The target is the bacterial enzyme 7-cyano-7-deazaguanine synthase: MRKAVVVYSGGMDSSTLLAYVVSQVYKVYAISFNYGQRHKKELDYAKKFAKQFANVVEHKIIDIGVINELVQGSSLTTPAIAVPDGHYALETMKKTVVPNRNAIMLSLACGYAVSLCADRLFVGVHSGDHFIYPDCRPEFIEAIDKAFRLGNQGFASEDFRIVAPFMYSTKADIAKWYMF

The starting design is a helical minibinder of 75 residues: RFSERQLERIEIFIRVLFRLARKNSGSEEAAEELLQLAKDPDTTVDEVIEAMRRVFKGNPSAEALIEYFRYLLSR

The two are predicted to dock like this:
């Protein structure tokens, strides 16, 4: 049975992602990252949810709070603001966003996937995140996927790919996987 | 009332439930009925969740997913 790593942060999008991947034919390895952004109750709930699935064979929770030592003036608040003109103000963005956060998480998750010889690393990024987070954009996901395949040549599965099912998804795309 | 993003996630969740419950006959029609219920501005969160529970009654995995989904919608 093919192995898949799922980046599972415990919110709506990542919990939907986990359920989506579990419904496929995989041994699922969930990885969660804690950098102080979530309440202890939410983490306990996320653990219980992952345990409902027999093919979730492992759920690792990785403390990456150390990244806060590298980020001056950053806050743990997540910007949920839609940008009216299609652009987030650069100055505000620098002060309210944890820089390079998705890339850091993907790198750690990739190390886990390579150690498992997993064929897939699933991430729950989607189109709304593109305007706020450059490391959630399609071109970045494509580039880091290639970088990880090159950097782990001979150790990673030959079938290894990063997959973002919600990146381009429409109702038709989602319904298609359900029917197959 | 659900936002457009919430409705998208509700649709994905409904379709995952039908796949996990291995419901084949009438699944597309039942899924669409649940989604139309969620799109009705007069429908409450509790009404959508209860409709899901009725469709998947007796399936422990589906019932567990529905309970967590209720938690996510209420925060």
């Amino acid at each position: 049975m093919r192995k898949a790593v799922v980046v599972y942060s415990g919110g709506m999008d990542s919990s939907t992602l986990l359920a989506y991947v579990v419904s496929q034919v995989y041994k699922v390895y969930a990885i969660s990252f804690n950098y102080g952004q979530r309440h202890k109750k939410e983490l306990d709930y996320a653990k219980k949810f992952a345990k409902q699935f027999a093919n979730v064979v492992e759920h690792k929770i990785i403390d990456i709070g150390v990244i806060n030592e590298l980020v001056q003036g950053s806050s743990l608040t997540t910007p949920a603001i839609a940008v009216p003109d299609g652009h987030y103000a650069l100055e505000t963005m620098k002060k309210t966003v944890v820089p390079n956060r998705n890339a850091i998480m993907l790198s750690l998750a990739c190390g886990y996937a390579v150690s498992l010889c997993a064929d897939r690393l699933f991430v729950g990024v989607h189109s709304g995140d593109h305007f706020i987070y450059p490391d959630c954009r399609p071109e970045f996901i494509e580039a880091i996927d290639k970088a990880f395949r090159l950097g782990n040549q001979g150790f990673a599965s030959e079938d290894f790919r990063i997959v973002a099912p919600f990146m381009y998804s429409t109702k038709a795309d989602i319904a298609k996987w359900y029917m197959f | 009332r659900f936002s457009e993003r919430q409705l998208e996630r509700i649709e994905i969740f409904i379709r995952v439930l039908f796949r996990l419950a291995r419901k084949n006959s009438g699944s597309e029609e039942a899924a669409e009925e649940l989604l139309q219920l969620a799109k009705d501005p007069d429908t409450t969160v509790d009404e959508v969740i209860e409709a899901m529970r009725r469709v998947f009654k007796g399936n422990p995995s589906a019932e567990a997913l529905i309970e967590y989904f209720r938690y996510l919608l209420s925060r």

The site on the target is mostly helical. It offers nonpolar side chains such as M12, A19 and I174, aromatic rings including Y45, F49, F53, W177 and Y178, and the acids D13, E42 and D129.

All structures and binding effects here are computed, and confirming them would take experiments. Each mutant is built on the best design so far, the incumbent, and compared with it. Mutations are always in the binder.

Here's the takeaway for K23E/K39W: predicted binding deteriorates. A loop lysine reverses its charge, and a lysine in helix 2 becomes a bulky aromatic. Neither this mutant nor the starting design can be placed reliably on the target, so there are no contacts to explain the decline.

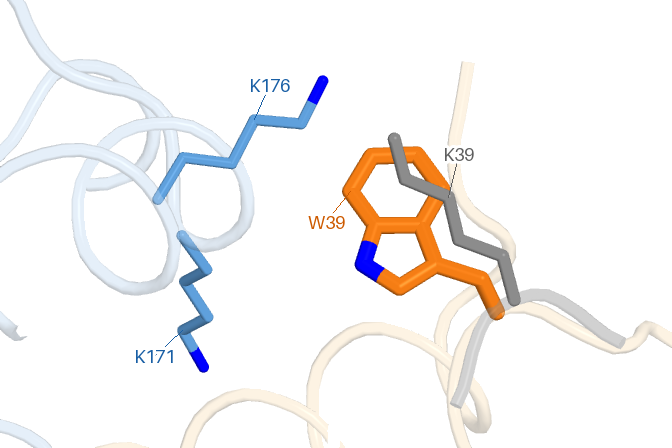
K39W is shown with target K171 and K176, with the old side chain in gray, the new one in orange and target residues in blue. The close-ups each come from a single predicted structure, whose polar contacts are dashed; the text follows the consensus of the predictions, so the two can differ.

Computed affinity after R15Y stands about level with that of the incumbent. Trading a positive charge for an aromatic ring in helix 1 leaves the binding mode just as uncertain, and the starting design stays.

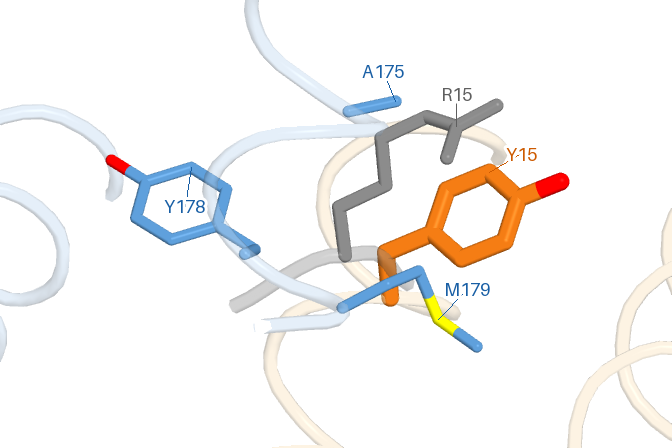
R15Y is shown with target A175, Y178 and M179.

As a result of L72S, predicted affinity increases. The binder now takes up a defined position, with S72 in helix 4 just grazing target M12. Since the serine contributes so little contact, the benefit may come from removing a leucine that was in the way. This mutant becomes the incumbent.

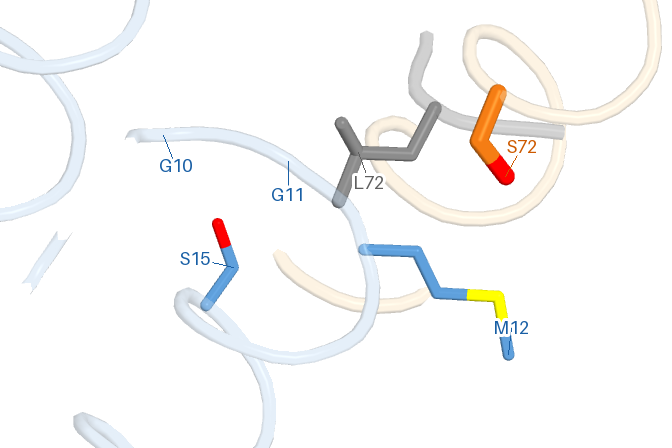
L72S is shown with target G10, G11, M12 and S15.

If E8N/R9T is made, binding is expected to be poorer. In the incumbent's helix 1, E8 only brushes target S127, but R9 forms salt bridges with target D13 and D129 and rests against target H126. The mutant has no dependable placement. Threonine lacks arginine's reach and charge, making R9T the likelier culprit, although the pair cannot be separated here.

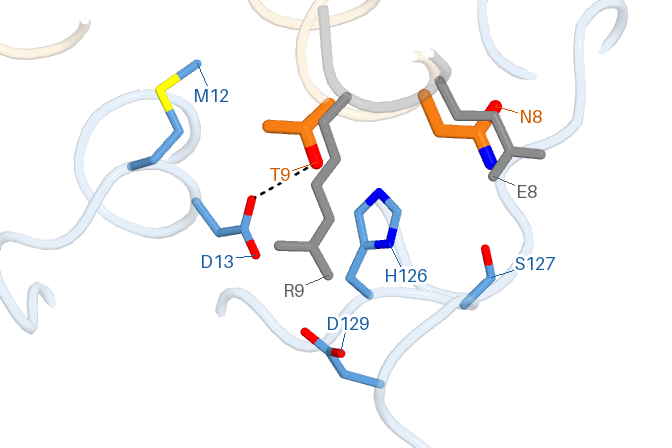
E8N and R9T are shown with target M12, D13, H126, S127 and D129.

Here's the takeaway for F13L/L65T: modelled binding deteriorates sharply. F13 in helix 1 lies against target M12, while L65 in helix 4 meets target S15 and F49. With both side chains smaller, and one more polar, the binder no longer settles into a clear position. Lost hydrophobic packing is a plausible cause, at either position or both.

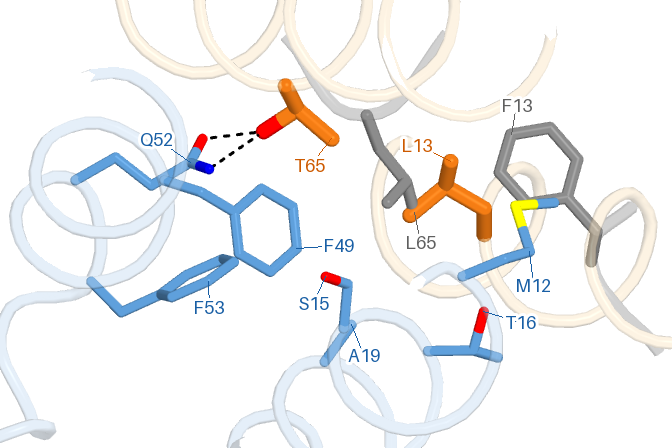
F13L and L65T are shown with target M12, S15, T16, A19, F49 and F53.

Predicted affinity after S61H/F69Q stands roughly level with the incumbent's. Both positions are in helix 4. Histidine keeps serine's contact with target F53. Glutamine stays against target M12, as phenylalanine does, and adds hydrogen bonds to that residue's backbone and to target S15 and T16. Binder Y68 also picks up target A46.

Why might extra hydrogen bonds buy nothing? A polar group gives up its bonds to water on entering an interface, so the exchange may only break even. Neither mutation is kept.

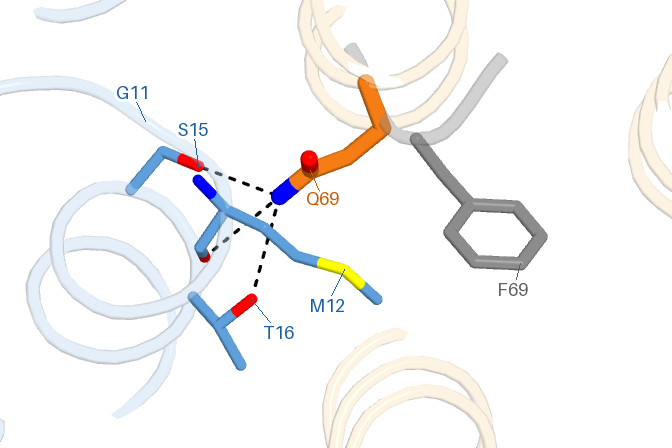
F69Q is shown with target G11, M12, S15 and T16.

As a result of R9N/L20M, computed affinity decreases. N9 gives up arginine's salt bridges, instead hydrogen bonding to target D13 and T16 and leaning on target M12 and T16. Further along helix 1, M20 retains leucine's contact with target F53 but loses target A19.

The whole binder shifts. Its R5 takes over R9's former partners, while V16, S61 and A64 part from target T16, F53 and F49, respectively. Recovering the salt bridges this way seems to cost packing elsewhere.

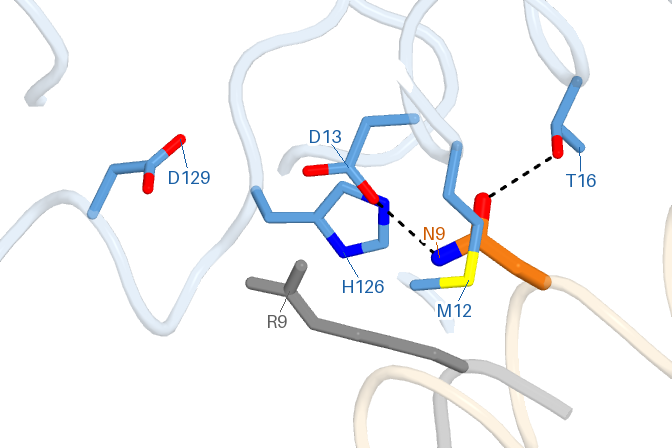
R9N is shown with target M12, D13, T16, H126 and D129.

If Y71W is made, binding is predicted to be far poorer. Y71 in helix 4 sits against target E42, and with tryptophan there the binder's position becomes uncertain. The larger ring may be hard to accommodate in this incumbent, but the contacts do not establish why.

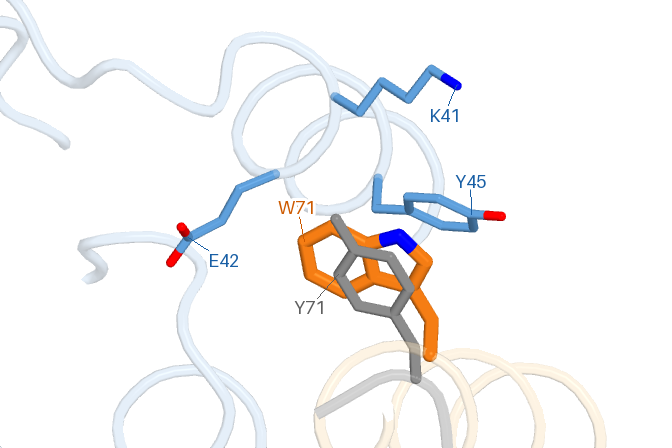
Y71W is shown with target K41, E42 and Y45.

Here's the takeaway for R15Y/A31F: predicted binding improves. Neither original residue touches the target consistently. Now Y15 in helix 1 nestles against target Y20, W177 and Y178, and F31 in helix 2 also meets target Y178. Binder E11 gains contact with target I174, while R19 stops packing against target S23.

Aromatic rings suit this patch because they can bury broad nonpolar surfaces. R15Y alone makes little difference in the starting design, but that design lacks L72S, so the gain cannot be assigned to A31F alone. Both mutations carry forward.

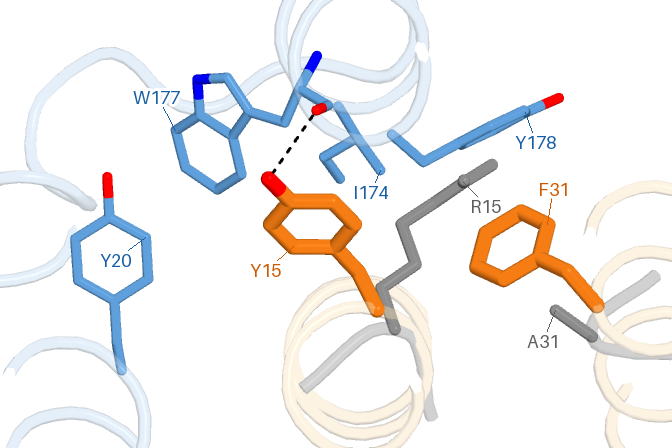
R15Y and A31F are shown with target Y20, I174, W177 and Y178.

Modelled affinity after S61D stands far below that of the incumbent. S61 only skims target Q52 and F53, yet aspartate leaves the binder without a convincing fit. The larger histidine is tolerated in the earlier S61H/F69Q mutant, so size alone is an unlikely explanation. A negative charge beside the target's nonpolar F53 may be the trouble.

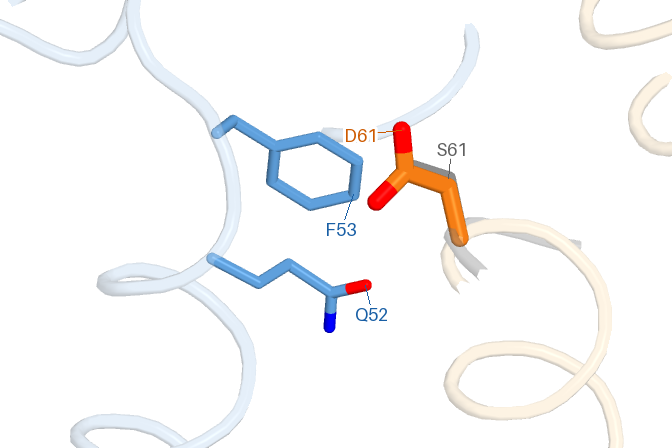
S61D is laid onto the earlier design's pose, with target Q52 and F53.

With P60N, predicted affinity holds. Proline and asparagine each make only glancing contact with target Q52, which suggests that this spot in helix 4 contributes little to the interface. The incumbent keeps its proline.

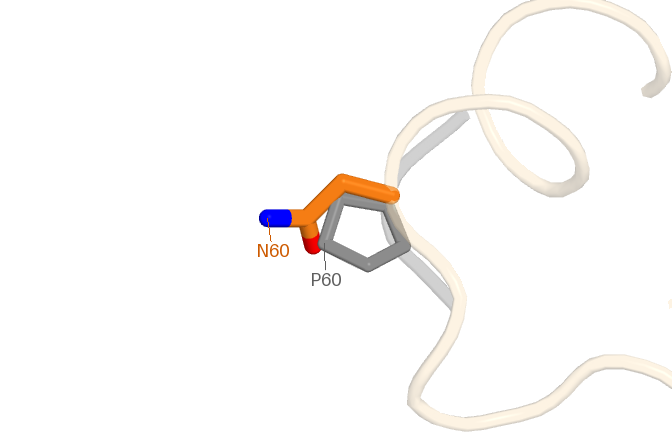
P60N is shown with no target residue close enough to draw.

If Y68F is made, binding is expected to be much poorer. Y68 in helix 4 fits among target G11, S15, Y45, A46 and F49. Phenylalanine lacks only the hydroxyl, yet it loses the last two of those partners. The effect spreads to helix 1, where F13 leaves target M12, Y15 leaves target Y20, and R19 loses a hydrogen bond to target S23. The hydroxyl may help seat the ring, and through it the whole binder.

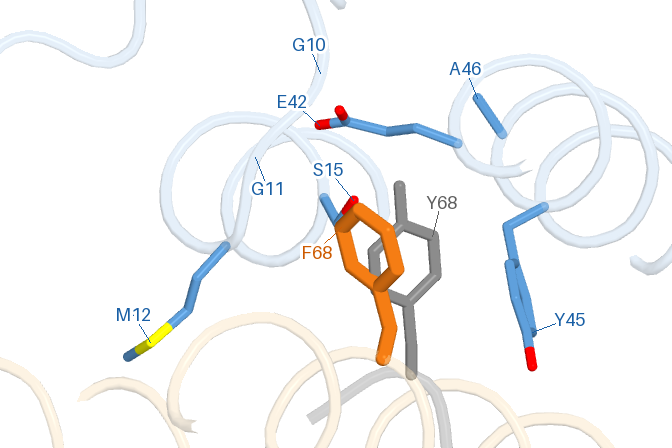
Y68F is shown with target G11, M12, S15, E42, Y45 and A46.

Here's the takeaway for S61T/E67D: computed binding deteriorates badly. Both residues lie at the interface's edge in helix 4, with S61 brushing target Q52 and F53, and E67 brushing target Y45. These light contacts do not explain why the mutant has no reliable placement. Branched threonine and short aspartate are both mediocre helix formers, so local geometry could be involved.

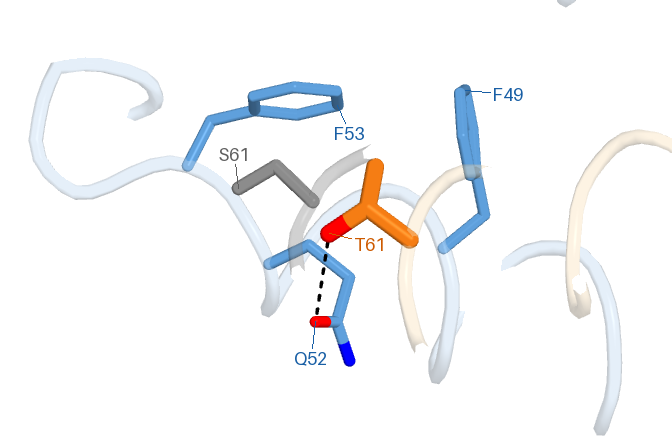
S61T is shown with target F49, Q52 and F53.

Predicted affinity after L20M stands far below the incumbent's. L20 in helix 1 nests against target A19 and F53, and with methionine no clear binding mode emerges. The earlier R9N/L20M mutant also loses the contact with target A19, so leucine's compact, branched shape may fit here better than a long, flexible chain.

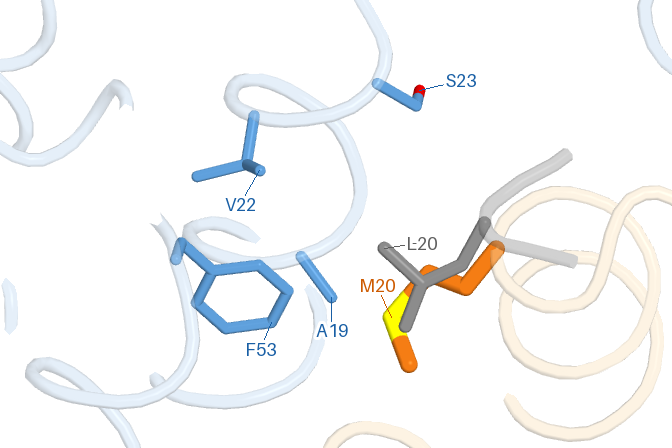
L20M is shown with target A19, V22, S23 and F53.

As a result of E28R, modelled affinity increases. Both side chains reach from helix 2 to target Y178, and elsewhere binder R19 loses its hydrogen bond to target S23, so the contacts offer no obvious reason. Arginine's flat, positive tip can interact favorably with an aromatic ring, which might account for the gain. E28R joins the incumbent.

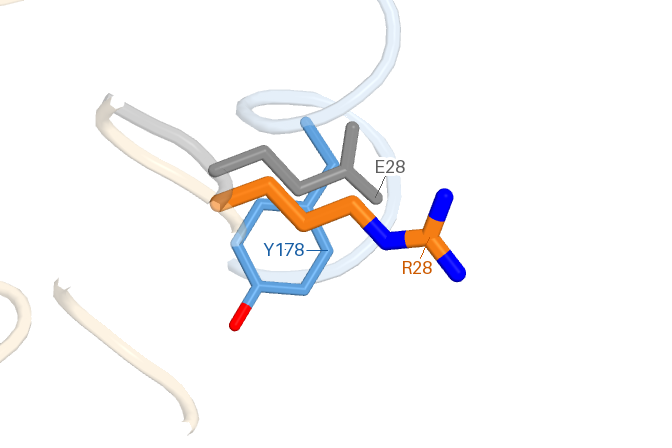
E28R is shown with target Y178.

If R19E/Y71W is made, binding is predicted to be better. In helix 1, R19 lightly touches target Y20, S23 and Q24, and E19 grazes just the latter two. W71 lies against target E42 and Y45, as the tyrosine does.

Y71W alone is strongly unfavorable in an earlier incumbent, and the contacts do not explain the reversal. The intervening mutations may seat the binder so that tryptophan fits, or R19E may supply the benefit. Both are kept.

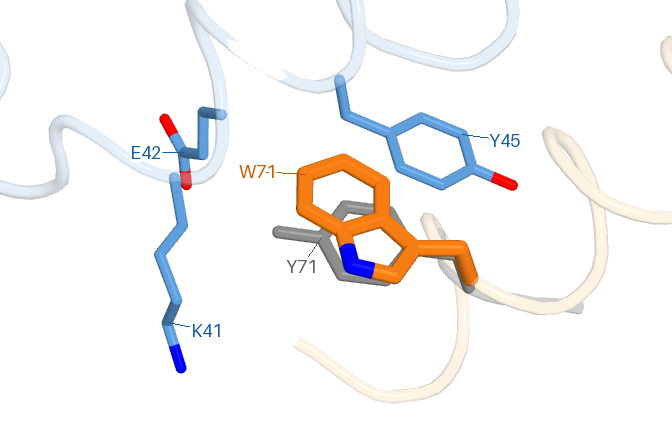
Y71W is shown with target K41, E42 and Y45.

The best design overall is R15Y/R19E/E28R/A31F/Y71W/L72S. It has a confidently modelled interface and is predicted to bind far better than the start: RFSERQLERIEIFIYVLFELARKNSGSREAFEELLQLAKDPDTTVDEVIEAMRRVFKGNPSAEALIEYFRWSLSR

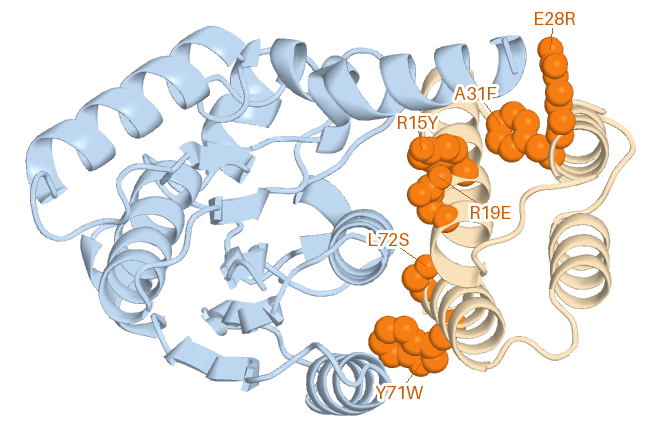
The whole final complex shows the target in pale blue and the binder in pale orange, with side chains that differ from the start as orange spheres.

So what does this target want? The predictions favor a hydrophobic center built from helices 1 and 4. Binder F13 and F69 cover target M12, I12 and V16 meet target F166, and A64, L65 and Y68 gather around target F49. Single mutations give the clearest support for tyrosine at 68 and leucine at 20, although L20 is not among the final design's main contacts.

Around that center, they favor arginines facing the target's acids, with R9 paired to target D13 and D129, and R75 to target E42. They also favor covering the target's W177 and Y178 patch with aromatics at 15 and 31 and arginine at 28, and prefer serine to leucine at 72.

The predictions argue against aspartate at 61, methionine at 20 and phenylalanine at 68. With less certainty about individual positions, they also discourage shortening R9, shrinking F13 and L65 together, and the pairs S61T/E67D and K23E/K39W. Tryptophan at 71, against target E42 and Y45, is favored only in the final combination, so a mutation rejected once can be worth revisiting after the design around it changes.